Side-chain swaps in a nanobody against a nuclear transport factor 2 family protein

A tryptophan in a loop near the end of the chain was the landmark of this site, which also took in a methionine-bearing helix and largely hydrophobic strands. The target was a nuclear transport factor 2 family protein from Actinomycetes, possibly a single domain of it.

Target sequence: MYGTTYEVPDARIRPAEEEQMTQSRSRMTPPVDEGFVPDAADLAALDEWFRRYDALAEAGDVAGTAELAMFPLNTVTDDAAGEGSARQLDRAAYLEMMGGVLGGGGDLRMESRRTPYFLTRSLAVVLTEAEFTVDGERQRVRYADLLVKVDGQWRFQTMVQGGWGGQAG

Starting nanobody (VHH): QVQLVESGGGMVQPGGSLRLSCAASGFTFSTFDMSWVRRAPGKGPEWVSTIMAQDDITNYADSVKGRFTISRDNAKNTLYLQMNSLKPEDTALYYCAAKFPLMPIEHWGQGTQVTVSS

Predicted starting complex, target first:
Amino acid sequence: MYGTTYEVPDARIRPAEEEQMTQSRSRMTPPVDEGFVPDAADLAALDEWFRRYDALAEAGDVAGTAELAMFPLNTVTDDAAGEGSARQLDRAAYLEMMGGVLGGGGDLRMESRRTPYFLTRSLAVVLTEAEFTVDGERQRVRYADLLVKVDGQWRFQTMVQGGWGGQAG
Amino acid sequence: QVQLVESGGGMVQPGGSLRLSCAASGFTFSTFDMSWVRRAPGKGPEWVSTIMAQDDITNYADSVKGRFTISRDNAKNTLYLQMNSLKPEDTALYYCAAKFPLMPIEHWGQGTQVTVSS
Repeated sequence: MYGTTYEVPDARIRPAEEEQMTQSRSRMTPPVDEGFVPDAADLAALDEWFRRYDALAEAGDVAGTAELAMFPLNTVTDDAAGEGSARQLDRAAYLEMMGGVLGGGGDLRMESRRTPYFLTRSLAVVLTEAEFTVDGERQRVRYADLLVKVDGQWRFQTMVQGGWGGQAG
Repeated sequence: QVQLVESGGGMVQPGGSLRLSCAASGFTFSTFDMSWVRRAPGKGPEWVSTIMAQDDITNYADSVKGRFTISRDNAKNTLYLQMNSLKPEDTALYYCAAKFPLMPIEHWGQGTQVTVSS
């Protein structure tokens, strides 16, 4: 695939036909399945780890959720104008921020579907489709997390969450 | 419980000014980025402006740049929007919003109506 011919579709060529007229050094293509492939135990362990995180968050156990993070924790977002930003949180900043959310006395419920992409057995990007219910109000969101193993344990390293008002339930 | 209560809306002629306020409670206001979002009649939400918690860095939609100024007073847990040179297309219900990036949950106030008409 990489370093192969560049595809230049003719406007009159049917979508199912591909003719390579020039070579290309780069293409954007869907992932191929030739990389690291997690086994059932890898998937089960990550799923169990996320179930623990969800339970801690729903219980308002802020300190418990902090034990599932690597500090400094990266956060990445964009705004509705398409401008990206990032920042790092130390543990104290994380606790203060999560304490404000979870300590506010509202009921939080989470339903999540996650799709992991293991780069290695110890490094994964996970896409989440979730429905959050807070004080009876439902919100549907999509976001991503970068996870790494530290001392054999999964930890959040980067949280990626999209912009304001663009998340449809 | 998170509460965001907007005020300061009203009727104004084109070219006029208004200052919106948003009183926040139930979370540590100073640590969160805050936004203004507006909803014109019959339209979906439109982001207006954001002020970041650290460094008070501000960003604006192109449609309001140079006319609107977002600010915050952390001692009073209050977010502000100064709106100058108002145009009829600024007519909308203006919401104060907080997004919790570690939990991607959005909280919005009830909104305050701004009507710009001759």

Every structure here was predicted, and every binding outcome was computed from those models rather than measured. Numbering runs sequentially along each chain and follows no antibody scheme. Each round made one swap in the template, meaning the best design so far, and was judged against it.

1. K99N replaced a CDR3 lysine that lay against the target's Trp164 and hydrogen-bonded to the backbone of Gly162 and Gly163. Predicted binding was reduced. The variant could not be placed reliably, but asparagine was probably too short to do both jobs.

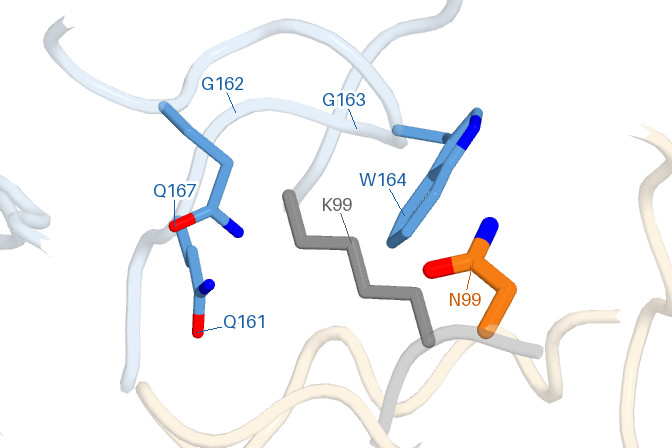
K99N beside target Gly162, Gly163 and Trp164, with the old side chain gray, the new one orange and target residues blue. Here and below, any dashes link polar atoms that lie close in one sampled model; the text goes by what most predictions agree on, which may be fewer bonds.

2. T28V altered a CDR1 threonine resting against Glu96 of the target helix. Predicted binding was essentially unchanged, and the swap was not kept. Valine only grazed target Glu96 and Gly100, which suggested that the threonine's contact added little in this pose.

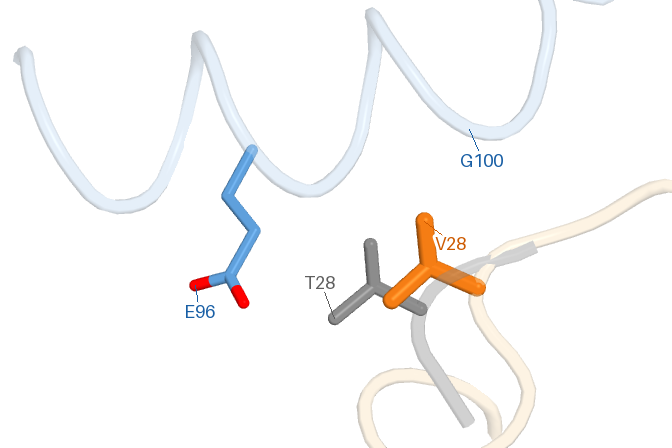
T28V near target Glu96 and Gly100.

3. D33K reversed the charge of a CDR1 aspartate that formed a salt bridge with target Arg87. The calculation strongly disfavored it. No dependable pose emerged, though the likely cause was an attraction turned into repulsion between positive side chains.

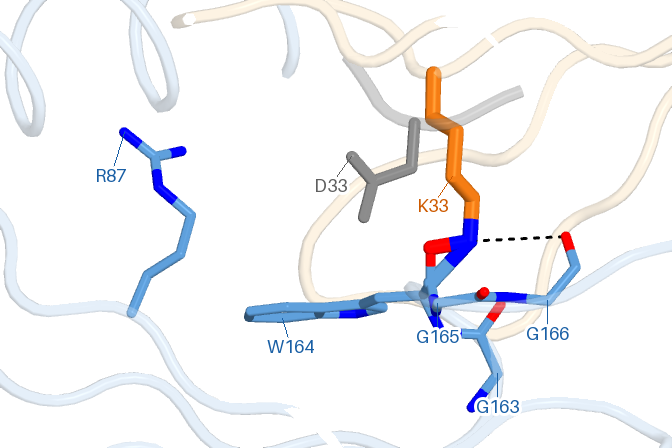
D33K with target Arg87 and the loop around Trp164.

4. P104Y exchanged a CDR3 proline nestled among target Phe132, Val141, Tyr143 and Gln161. The variant was a poorer predicted binder. Its placement was uncertain, but tyrosine may have been too bulky for that spot, and it lacked proline's restraint on the backbone.

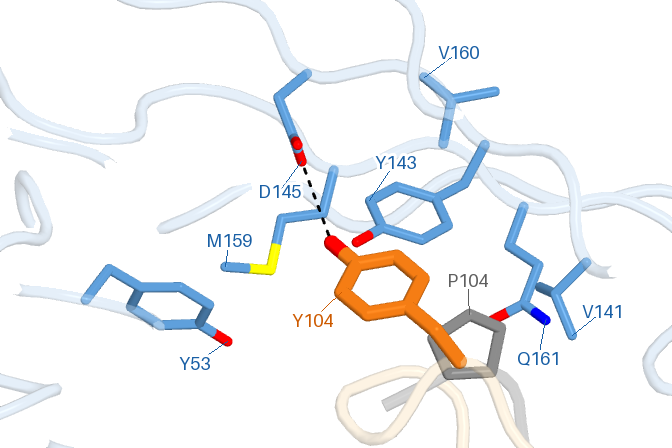
P104Y among target Val141, Tyr143, Met159 and Gln161.

5. T31V put a methyl in place of the hydroxyl on a CDR1 threonine that touched target Glu96. Predicted binding was improved, and this variant became the template. Val31 now met target Met97, plausibly a good partner for a nonpolar side chain. Other contacts shifted too: binder Thr28 left Glu96 to hydrogen-bond with the backbone of target Gly100, binder Gln54 reached Met97, and binder Gln1 lost its backbone bond to target Gly104.

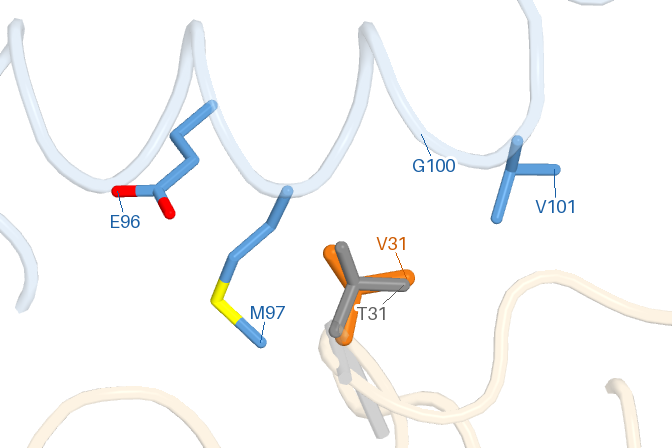
T31V near target Glu96, Met97, Gly100 and Val101, with the old binder laid onto the new pose.

6. F100V changed a CDR3 phenylalanine that covered target Met97, Met98 and Val101 and made a backbone hydrogen bond to Gln161. The swap was expected to hurt. Valine kept only the Val101 contact, and although neighboring CDR3 residues gained contacts, the salt bridge from binder Asp33 to target Arg87 disappeared. The cost may have come from this wider disturbance more than from the missing ring.

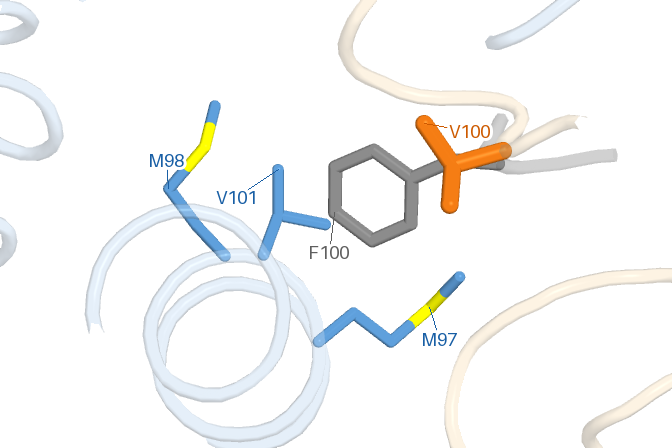
F100V beside target Met97, Met98 and Val101.

7. P104S returned to the CDR3 proline, which in this template leaned on target Phe132, Val141 and Tyr143. Predicted binding was sharply reduced. There was no trustworthy pose to inspect, but a small polar residue presumably suited this hydrophobic patch poorly and left the loop more flexible.

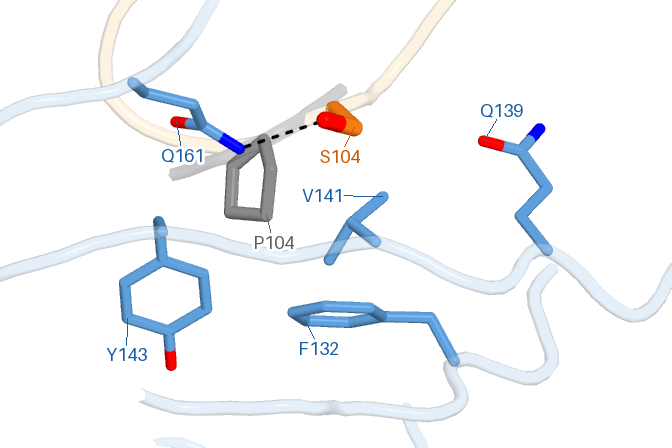
P104S with target Phe132, Val141 and Tyr143.

8. T28H replaced the binder threonine that now sat against target Gly100 and hydrogen-bonded to its backbone. The result was a much poorer predicted binder. The model gave no reliable arrangement; a histidine ring may have been unable to fit so near the helix while preserving that bond.

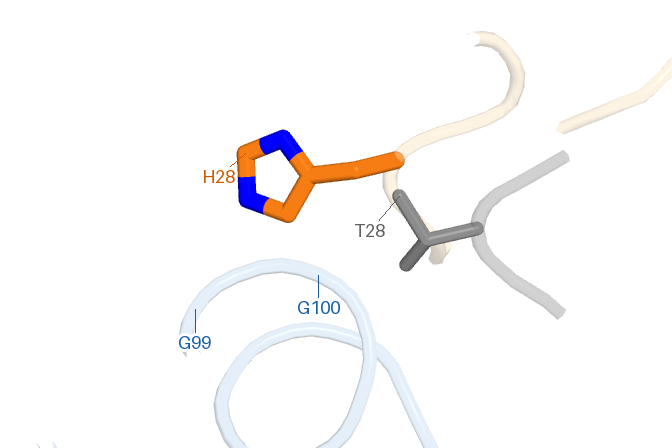
T28H next to target Gly99 and Gly100.

9. A53Y enlarged a CDR2 alanine that only brushed target Arg87 and Met97. It was disfavored by the calculation. Tyr53 lay against Met97 and bonded through its backbone to Arg87, while binder Gln54 lost Met97 and binder Pro101 lost Arg87. The tyrosine seemed to win its contacts at the expense of existing ones.

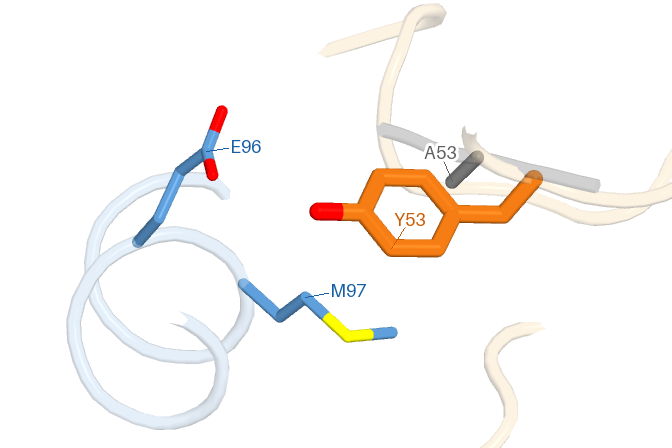
A53Y near target Glu96 and Met97.

10. F100S revisited the binder phenylalanine spanning target Met97, Met98 and Val101. Predicted binding stayed about level, so the template was retained. Serine touched only Val101, while binder Leu102, Met103 and Ile105 picked up target Met97, Val101 and Phe132, respectively. The ring was evidently dispensable. The salt bridge to Arg87 survived here, which might explain why serine fared better than valine.

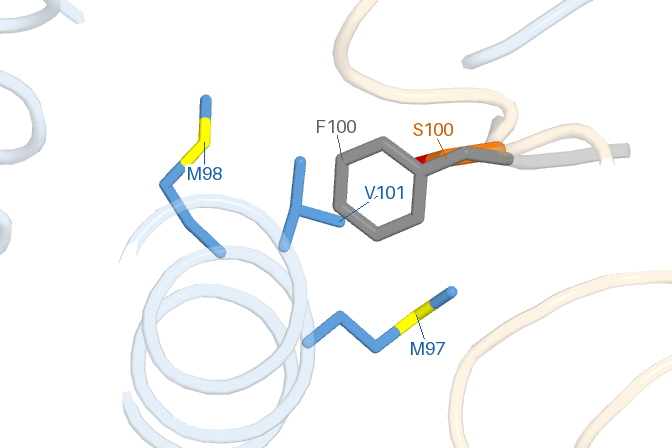
F100S beside target Met97, Met98 and Val101.

11. L102F altered the binder's CDR3 leucine, seated among target Leu89, Tyr94, Met98 and Met159. This swap reduced predicted binding. Phenylalanine kept those partners and added target Leu73, Thr75 and Met97, while binder Trp108 lost contact with target Trp164. The contacts did not clearly explain the result, though the larger ring may have nudged the nanobody out of position.

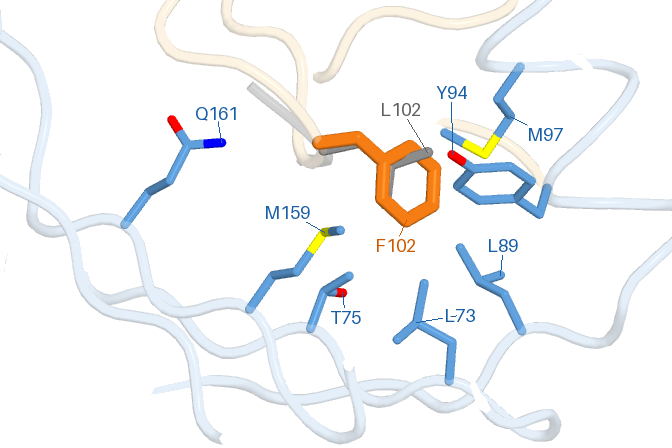
L102F among target Leu73, Thr75, Leu89, Tyr94, Met97 and Met159.

12. T28G removed the side chain of the CDR1 threonine bonded to the backbone of target Gly100. It was expected to hurt badly. Glycine made only glancing contact there, the hydrogen bond was gone, and binder Gln54 slipped off target Met97. Together with histidine, this suggested a need for a compact, branched side chain. Valine had been tolerated, but before the bond formed, so the hydroxyl's own worth remained untested in this pose.

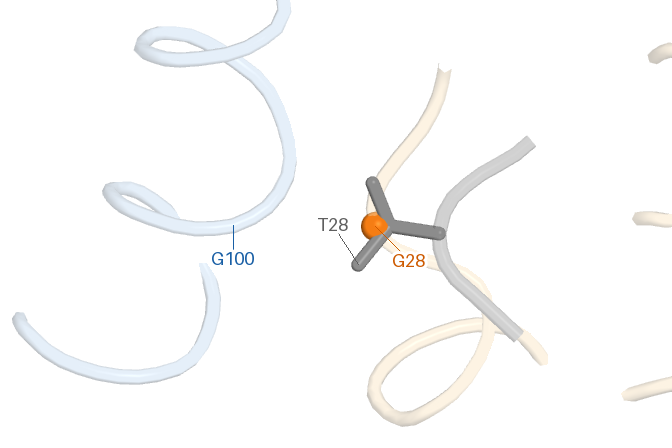
T28G opposite target Gly100.

13. Q54L exchanged a CDR2 glutamine that touched target Ala93 and Met97 and hydrogen-bonded to Glu96. The variant was a better predicted binder and became the template, with Val31 carried along. Leucine gave up the hydrogen bond but lay along the same helix residues. Elsewhere, binder Trp108 gained target Gly165 and binder Pro101 lost target Arg87. Nonpolar cover of the helix was probably worth more than a polar bond that had to compete with water.

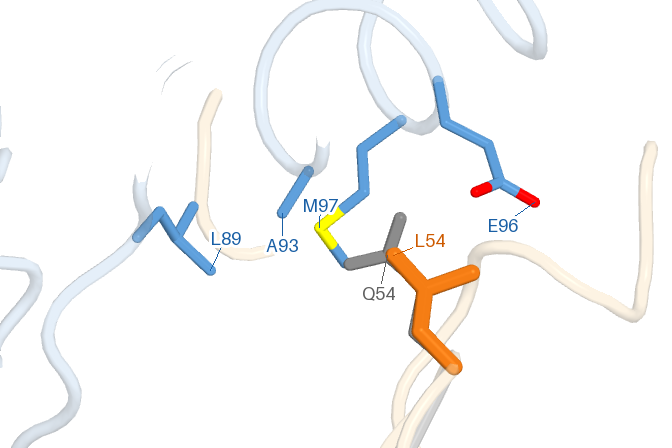
Q54L with target Leu89, Ala93, Glu96 and Met97.

14. P104S was repeated on the new template, where the proline still met target Phe132, Val141 and Tyr143. Predicted binding was reduced, though less steeply than in round 7. Serine kept Val141 and hydrogen-bonded to target Gln161, but it lost the aromatic partners, and binder Met103 lost its own backbone bond to Gln161. The new polar bonds apparently did not repay those losses.

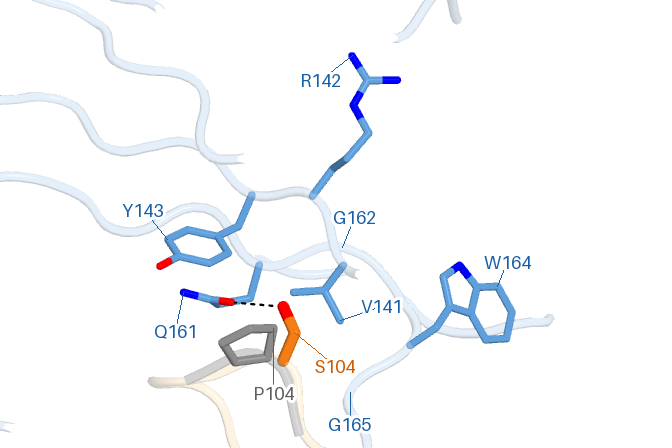
P104S near target Val141, Tyr143, Gln161 and Trp164.

15. S35T added a methyl group to a CDR1 serine that abutted target Trp164. The calculation showed no real preference, and serine stayed. Threonine merely skimmed the tryptophan, hinting that close contact from this position mattered little.

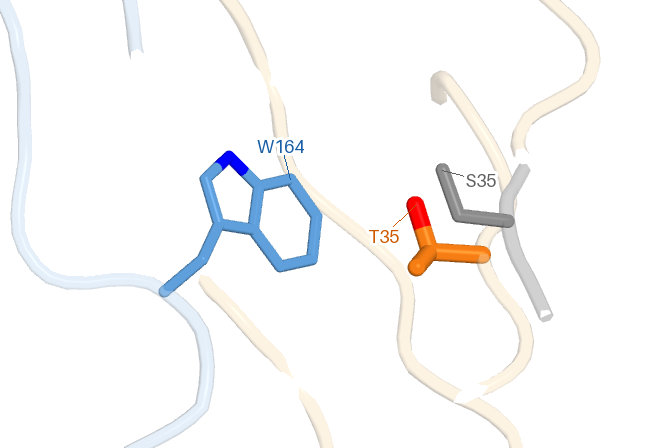
S35T beside target Trp164.

16. F32L replaced a CDR1 phenylalanine lying against target Val101. Predicted binding was greatly reduced. Leucine found no lasting contact with the target. Despite some gains in CDR3, binder Thr28 lost its bond to target Gly100, and binder Met52 and Phe100 lost target Arg87 and Met97, respectively. The aromatic ring probably both reached the helix and braced the surrounding loops.

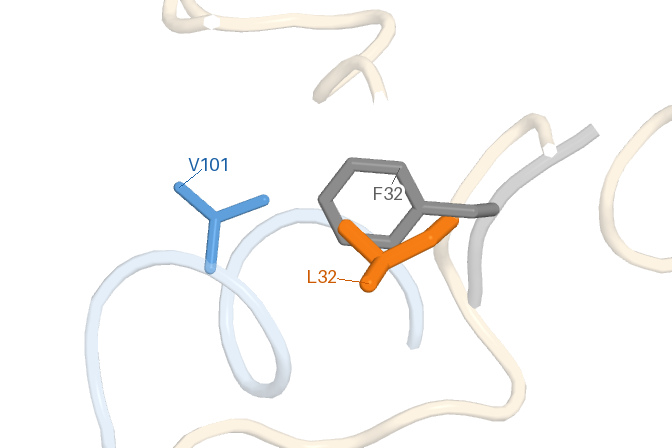
F32L near target Val101.

The best design overall was T31V/Q54L, the template from round 13. It was a far better predicted binder than the start, although its interface was modelled with only moderate confidence.

Final sequence: QVQLVESGGGMVQPGGSLRLSCAASGFTFSVFDMSWVRRAPGKGPEWVSTIMALDDITNYADSVKGRFTISRDNAKNTLYLQMNSLKPEDTALYYCAAKFPLMPIEHWGQGTQVTVSS

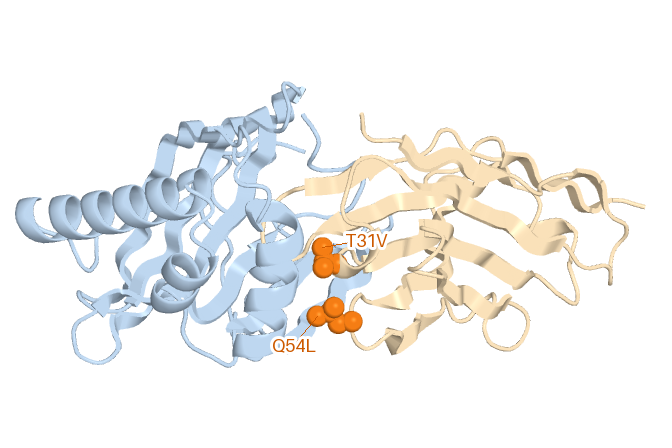
The whole final complex, with the target pale blue, the binder pale orange and the T31V/Q54L side chains as orange spheres.

Along the target helix, the predictions favored modest nonpolar side chains near Met97, supplied by binder Val31 and Leu54. They also favored an aromatic Phe32 against target Val101 and a compact Thr28 at Gly100, where both histidine and glycine were costly. Opposite target Arg87, the binder's acidic Asp33 was strongly preferred to a positive charge.

In CDR3, the calculation preferred the long Lys99 beside target Trp164 and its loop backbone, leucine at binder position 102 among target Leu89, Tyr94, Met98 and Met159, and Pro104 against target Phe132, Val141 and Tyr143. There was some latitude at binder position 35, which accepted threonine, and at position 100, which accepted serine but not valine. The predictions argued against larger aromatics at binder positions 53, 102 and 104, and against trading the proline's hydrophobic fit for hydrogen bonds. A side chain that touched more of the target did not necessarily make a better predicted binder.